Client: My target is a fibronectin type-III domain of human receptor-type tyrosine-protein phosphatase beta: PASVSHLRGSNRNTTDSLWFNWSPASGDFDFYELILYNPNGTKKENWKDKDLTEWRFQGLVPGRKYVLWVVTHSGDLSNKVTAESRTA

My starting design is a 90-residue minibinder: SIVSEEDLDVDEDDPDYVKKMARLERKLSKLSDEELKELIKKMSAAQRMQIVNGLARHAKDKKIYERFLAMLPEKERKTGTFIVKKIANQ

Computed backbone of the complex, before any changes:
């Protein structure tokens, strides 16, 4: 499956949240897997409907860099893009 | 049904996530196969994957997610099987 495009993060002037948005992947796919990585290597995984184009992560530590993997899935096939953003 | 829509809202960003997954496991284990199939039909594909991932990580009874996987459409079952294998190798 194709990956999403225009993946971008923003703290929107907050210290504990990050907003990531994207344009939908072209072509056929089933859903997204969102994997947010902390600097210390821990992660949180959530599965989202294919219509989603934005997600807000809350409860984050101020002044830290986070990396989001947005993974498109179609059966056992997948593709990903990543972006990073920092809380204020 | 003993499983409400709120019970299916199991988000890893939720500070109560592990507790909610344990409660969901208990409730799912009480369902007949027919009840579980009916519940799965009402879930979105993403919600089914969220629950497979959560059960694979946190369930005390391995049989519950194997039952759940067996009831998924073939394409989703392939994704779910990959998730379970990935977690088992961690």
């Amino acid at each position: 499956p194709a990956s999403v495009s225009h993946l971008r993060g923003s703290n929107r002037n907050t210290t504990d949240s990050l907003w990531f948005n994207w344009s939908p992947a072209s072509g056929d796919f089933d859903f997204y897997e969102l994997i947010l990585y902390n600097p210390n290597g821990t992660k949180k995984e959530n599965w989202k409907d294919k219509d989603l184009t934005e997600w807000r992560f809350q409860g984050l530590v101020p002044g830290r860099k986070y990396v989001l993997w947005v993974v498109t899935h179609s059966g056992d096939l997948s593709n990903k893009v990543t972006a990073e953003s920092r809380t204020a | 049904s003993i499983v409400s829509e709120e019970d299916l809202d199991v988000d890893e960003d939720d500070p109560d996530y592990v507790k909610k997954m344990a409660r969901l496991e208990r409730k799912l284990s009480k369902l007949s196969d027919e009840e579980l199939k009916e519940l799965i039909k009402k879930m979105s594909a993403a919600q089914r994957m969220q629950i497979v991932n959560g059960l694979a990580r946190h369930a005390k009874d391995k049989k519950i997610y194997e039952r759940f996987l067996a009831m998924l459409p073939e394409k989703e079952r392939k994704t779910g099987t990959f998730i379970v294998k990935k977690i088992a190798n961690q």

How does it sit?

Consultant: It lies mainly against the target's strands. On one binder helix, Ala46, Met49 and Gln50 gather around target Trp47, with Met49 also touching target Phe31. Another helix adds Thr79 and Ile83 to this aromatic patch, while binder loop residues Asp11 and Glu12 meet target Glu45, Asn46 and Lys48. All structures and outcomes here come from computational prediction, with no laboratory measurement behind them.

Client: What does the first step, N53H, do?

Consultant: Computed binding goes up. Binder Asn53 only grazes target Glu45 and Trp47, whereas histidine rests against Glu45 and hydrogen-bonds to it. That apparently outweighs losing the salt bridge from binder Arg57 to the same glutamate. This becomes the parent, the design on which further substitutions are made.

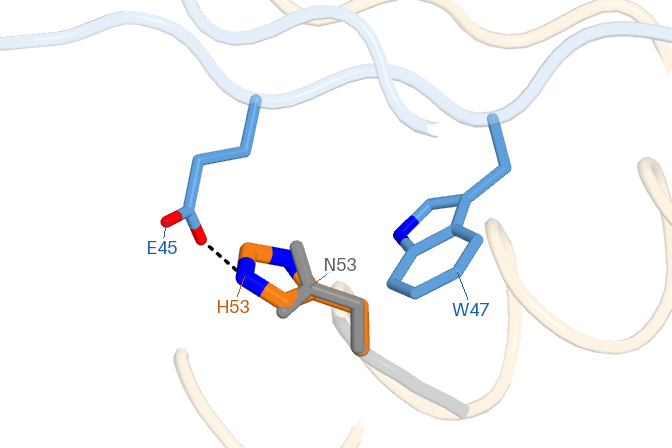
N53H, with the old side chain in gray, the new one in orange, and target Glu45 and Trp47 in blue. The close-ups each come from a single predicted structure, whose polar contacts are dashed; some don't hold up in repeat predictions, and the text doesn't count them.

Client: And D11N/E12M/T79I?

Consultant: The modelled interaction is essentially unchanged, so the parent stays. Binder Asn11 trades a salt bridge with target Lys48 for contact with Trp55. Binder Met12 loses a hydrogen bond to target Glu45's backbone, and binder Ile79 gives up both target Phe31 and a hydrogen bond to Gly75. Gains and losses may cancel.

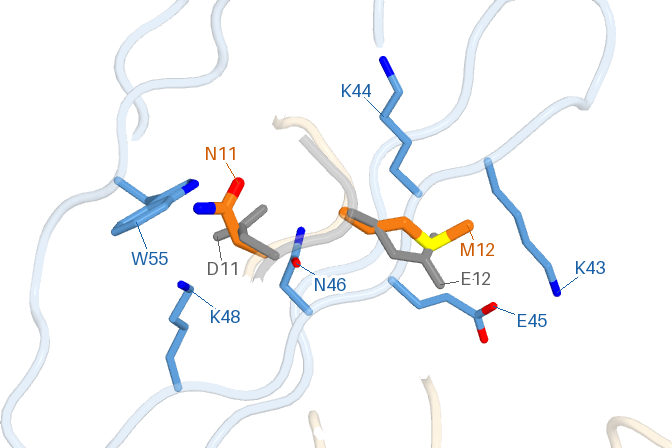
D11N/E12M beside target Lys44, Glu45, Asn46, Lys48 and Trp55.

Client: What about Q50W/H53Y/K78Y?

Consultant: Computed binding goes down sharply. The parent's Gln50 and His53 hydrogen-bond along target Glu45, Asn46 and Trp47, while its Lys78 just brushes target Asp76. The variant cannot be placed reliably. Bulky rings may crowd the strand, but no single substitution can be blamed.

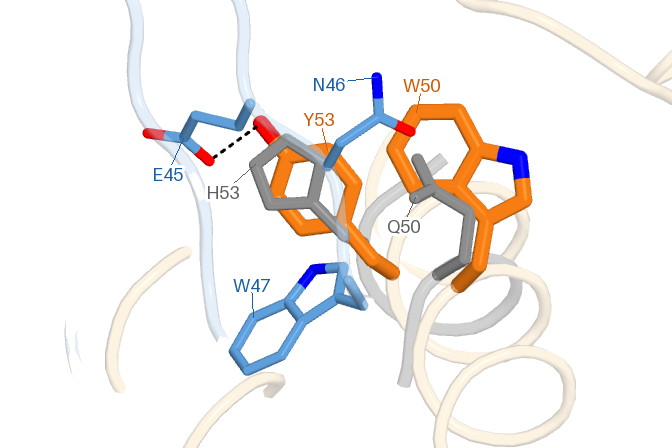
Q50W/H53Y with target Glu45, Asn46 and Trp47.

Client: How does Q50N fare?

Consultant: The modelled interaction gets much weaker. Binder Asn50 keeps the hydrogen bond to target Trp47's backbone but loses target Asn46, and binder Asp11 loses its salt bridge. The amide is the same on a side chain one carbon shorter, so reach probably matters.

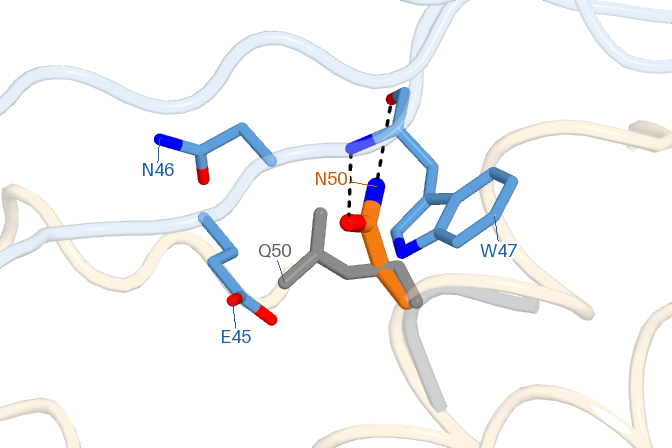
Q50N near target Glu45, Asn46 and Trp47.

Client: What happens with D11N/F82E?

Consultant: The modelled interaction gets stronger, making this the parent. Binder Asn11 replaces the salt bridge to target Lys48 with a hydrogen bond and lies against target Trp55. Binder position 82 has no lasting target contact before or after. The visible change is thus at 11, though this step cannot divide the credit.

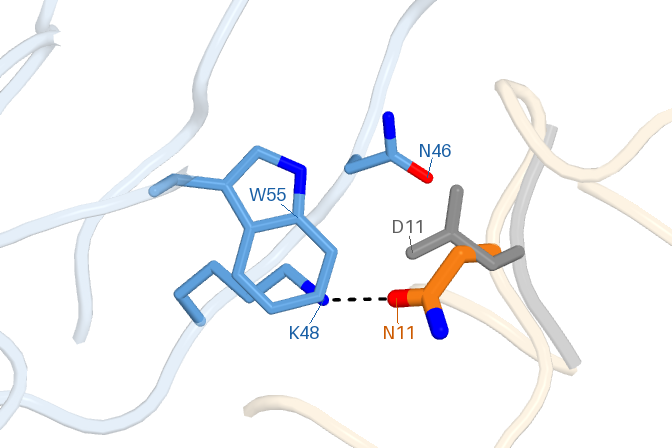
D11N among target Asn46, Lys48 and Trp55.

Client: And A46P/H53R?

Consultant: Computed binding drops a long way. Binder Pro46 keeps alanine's contacts and adds target Phe31. Binder Arg53 forms a salt bridge with target Glu45 but leaves Trp47. The contacts hardly explain so large a fall; proline may strain the helix, or the histidine ring may be missed.

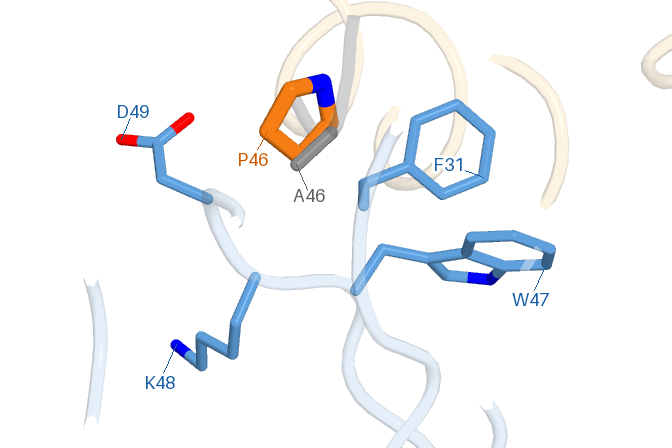
A46P against target Phe31, Trp47, Lys48 and Asp49.

Client: What does E12M/I51V/E76Q give?

Consultant: Computed binding rises, and all three substitutions pass into the parent. Binder Met12 lies along target Lys44 and Glu45 and keeps its backbone hydrogen bond to Asn46, plausibly relieving repulsion between the old glutamate and Glu45. Nearby, binder Asp13 and Pro15 gain contacts with target Gln58, while binder Lys75 pairs with target Asp30. Binder Val51 and Gln76 make no consistent target contact, but could act indirectly.

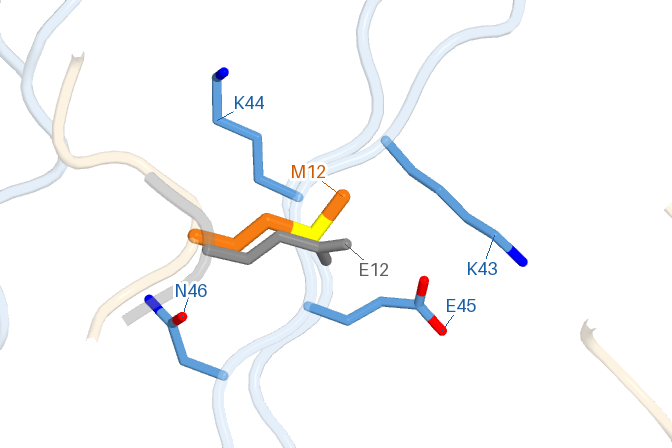
E12M alongside target Lys43, Lys44, Glu45 and Asn46.

Client: How about M12E/H53K?

Consultant: This leaves the modelled interaction far weaker. Binder Glu12 again puts negative charge beside target Glu45, and the loop's new contacts with target Gln58 disappear. Binder Lys53 reaches Glu45's backbone but lacks histidine's contact with target Trp47. Either substitution could be responsible.

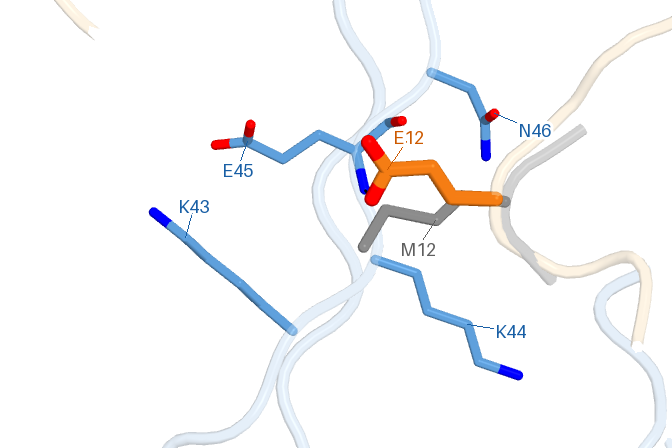
M12E alongside target Lys43, Lys44, Glu45 and Asn46.

Client: And A46E/M49R?

Consultant: Computed binding goes down steeply. In the parent, Ala46 nestles against target Trp47, Lys48 and Asp49, and Met49 covers target Phe31 and Trp47. No dependable arrangement emerges for the variant. Long, charged side chains probably suit this aromatic patch poorly, since burying a charge means stripping away its water.

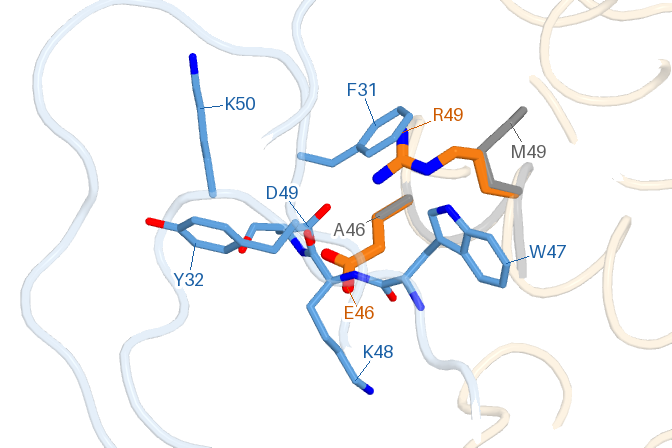
A46E/M49R laid onto the parent's pose, near target Phe31, Trp47, Lys48 and Asp49.

Client: What does N11L do?

Consultant: The modelled interaction weakens greatly. Binder Leu11 touches target Asn46 and Trp55, but its side chain cannot hydrogen-bond to Lys48. The loop also loses contacts with target Gln58, suggesting that a polar group here helps position its neighbours.

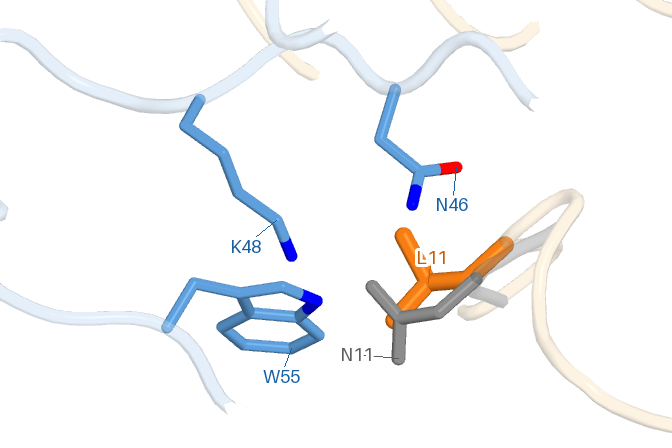
N11L among target Asn46, Lys48 and Trp55.

Client: What about N11F/A46L?

Consultant: Computed binding ends up far lower. Binder Phe11 finds no stable partner, and although binder Leu46 adds contact with target Phe31, the whole binder shifts. Its Met12 leaves target Lys44, Glu45 and Asn46 for Trp47. Extra bulk at either position may push the loop off its site.

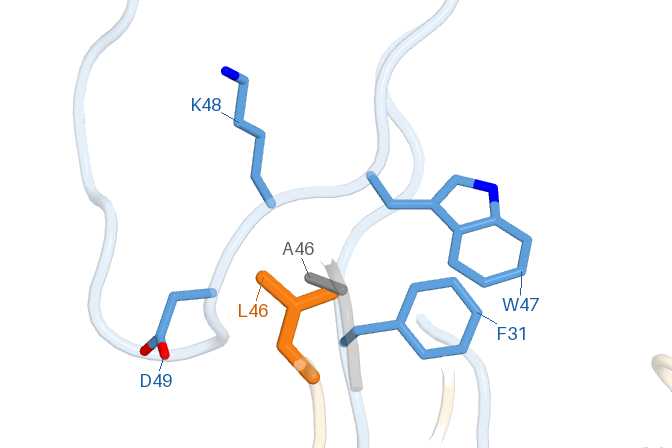
A46L against target Phe31, Trp47, Lys48 and Asp49.

Client: And D13P?

Consultant: The modelled interaction becomes much weaker. Binder Asp13 hydrogen-bonds to target Asn46, Trp55 and the backbone of Gln58, and leans on Phe57. Proline touches only target Lys44. Its ring offers no polar group and constrains the backbone, which probably undoes that network.

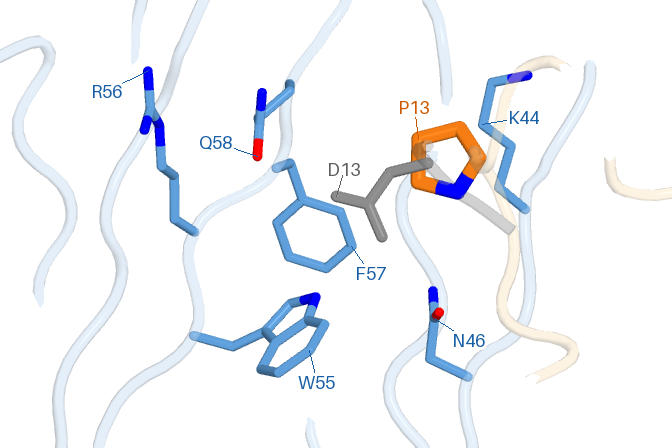
D13P with target Lys44, Asn46, Trp55, Phe57 and Gln58.

Client: How does Q50V compare?

Consultant: Computed binding falls heavily. The parent's Gln50 hydrogen-bonds to the target backbone at Glu45 and Trp47, whereas valine merely touches Trp47. Binder Met12 also loses its backbone bond to target Asn46. Together with Q50N, this suggests the strand needs both glutamine's length and its amide.

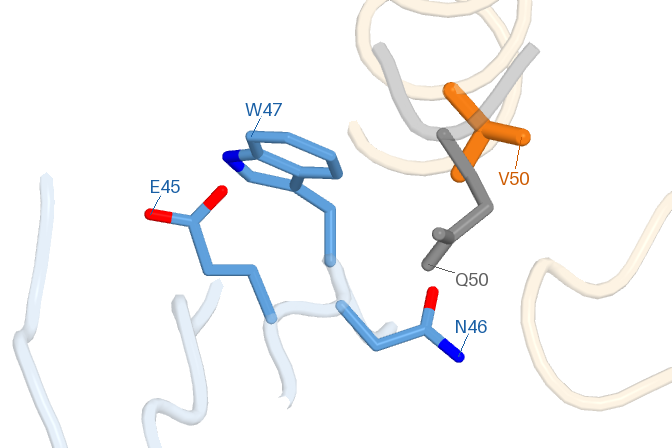
Q50V near target Glu45, Asn46 and Trp47.

Client: What happens with A46S?

Consultant: It makes the modelled interaction far weaker. Binder Ser46 keeps alanine's contacts and even adds hydrogen bonding to target Asp49. However, binder Asn11 leaves target Trp55, and binder Asp13 loses its bonds to target Asn46 and Gln58. A local gain may come at the cost of the loop's fit.

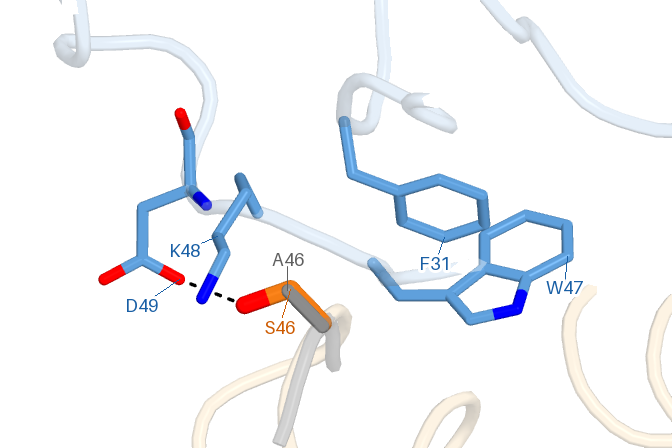
A46S against target Phe31, Trp47, Lys48 and Asp49.

Client: And N11D?

Consultant: Computed binding goes down. Binder Asp11 regains the salt bridge with target Lys48 and still touches Trp55, but binder Asp13 trades target Asn46 for Lys44, and binder Pro15 leaves target Gln58. This step isolates position 11: in this parent, the neutral amide seems to seat the loop better than a charge does.

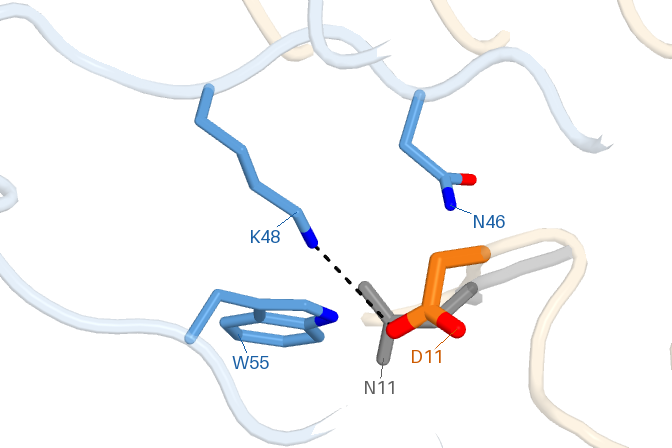
N11D among target Asn46, Lys48 and Trp55.

Client: What does M49E do?

Consultant: The modelled interaction gets a great deal weaker. Binder Met49 lies on target Phe31 and Trp47, and with glutamate there the prediction finds no trustworthy placement. Those rings probably need a nonpolar partner, which also fits the A46E/M49R result.

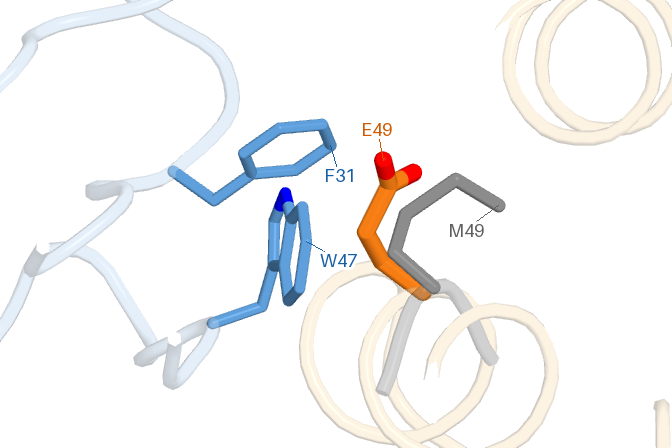
M49E laid onto the parent's pose, beside target Phe31 and Trp47.

Client: Which design comes out best overall?

Consultant: The parent carrying D11N/E12M/I51V/N53H/E76Q/F82E. Its computed binding is far above the starting design's, and its interface is predicted with confidence. Its sequence is: SIVSEEDLDVNMDDPDYVKKMARLERKLSKLSDEELKELIKKMSAAQRMQVVHGLARHAKDKKIYERFLAMLPEKQRKTGTEIVKKIANQ

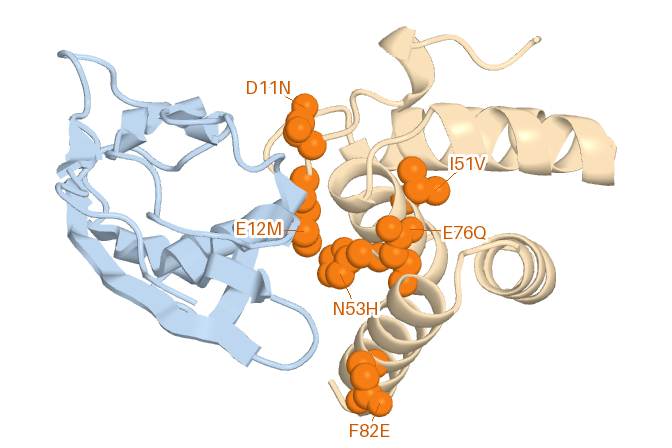
The final complex, with the target in pale blue, the binder in pale orange and side chains that differ from the start as orange spheres.

Client: So what does this target want from a binder?

Consultant: The predictions favor nonpolar cover for target Phe31 and Trp47, with a small alanine at binder position 46 and methionine at 49. Along the target strand from Glu45 to Trp47, they favor binder Gln50, whose amide reaches the backbone, and His53, which combines a hydrogen bond with ring contact. In the binder loop, they favor a neutral amide at 11, aspartate at 13 for its hydrogen-bond network, and probably an uncharged residue such as methionine at 12, beside target Glu45.

They argue against charge at binder position 49, shorter side chains at 50, leucine or aspartate at 11, proline at 13, and even serine at 46. Larger residues at 46 and 50 are suspect too, although they appear only in combinations. An added hydrogen bond or salt bridge does not ensure stronger predicted binding, so judge each by whether the helix and loop both stay seated.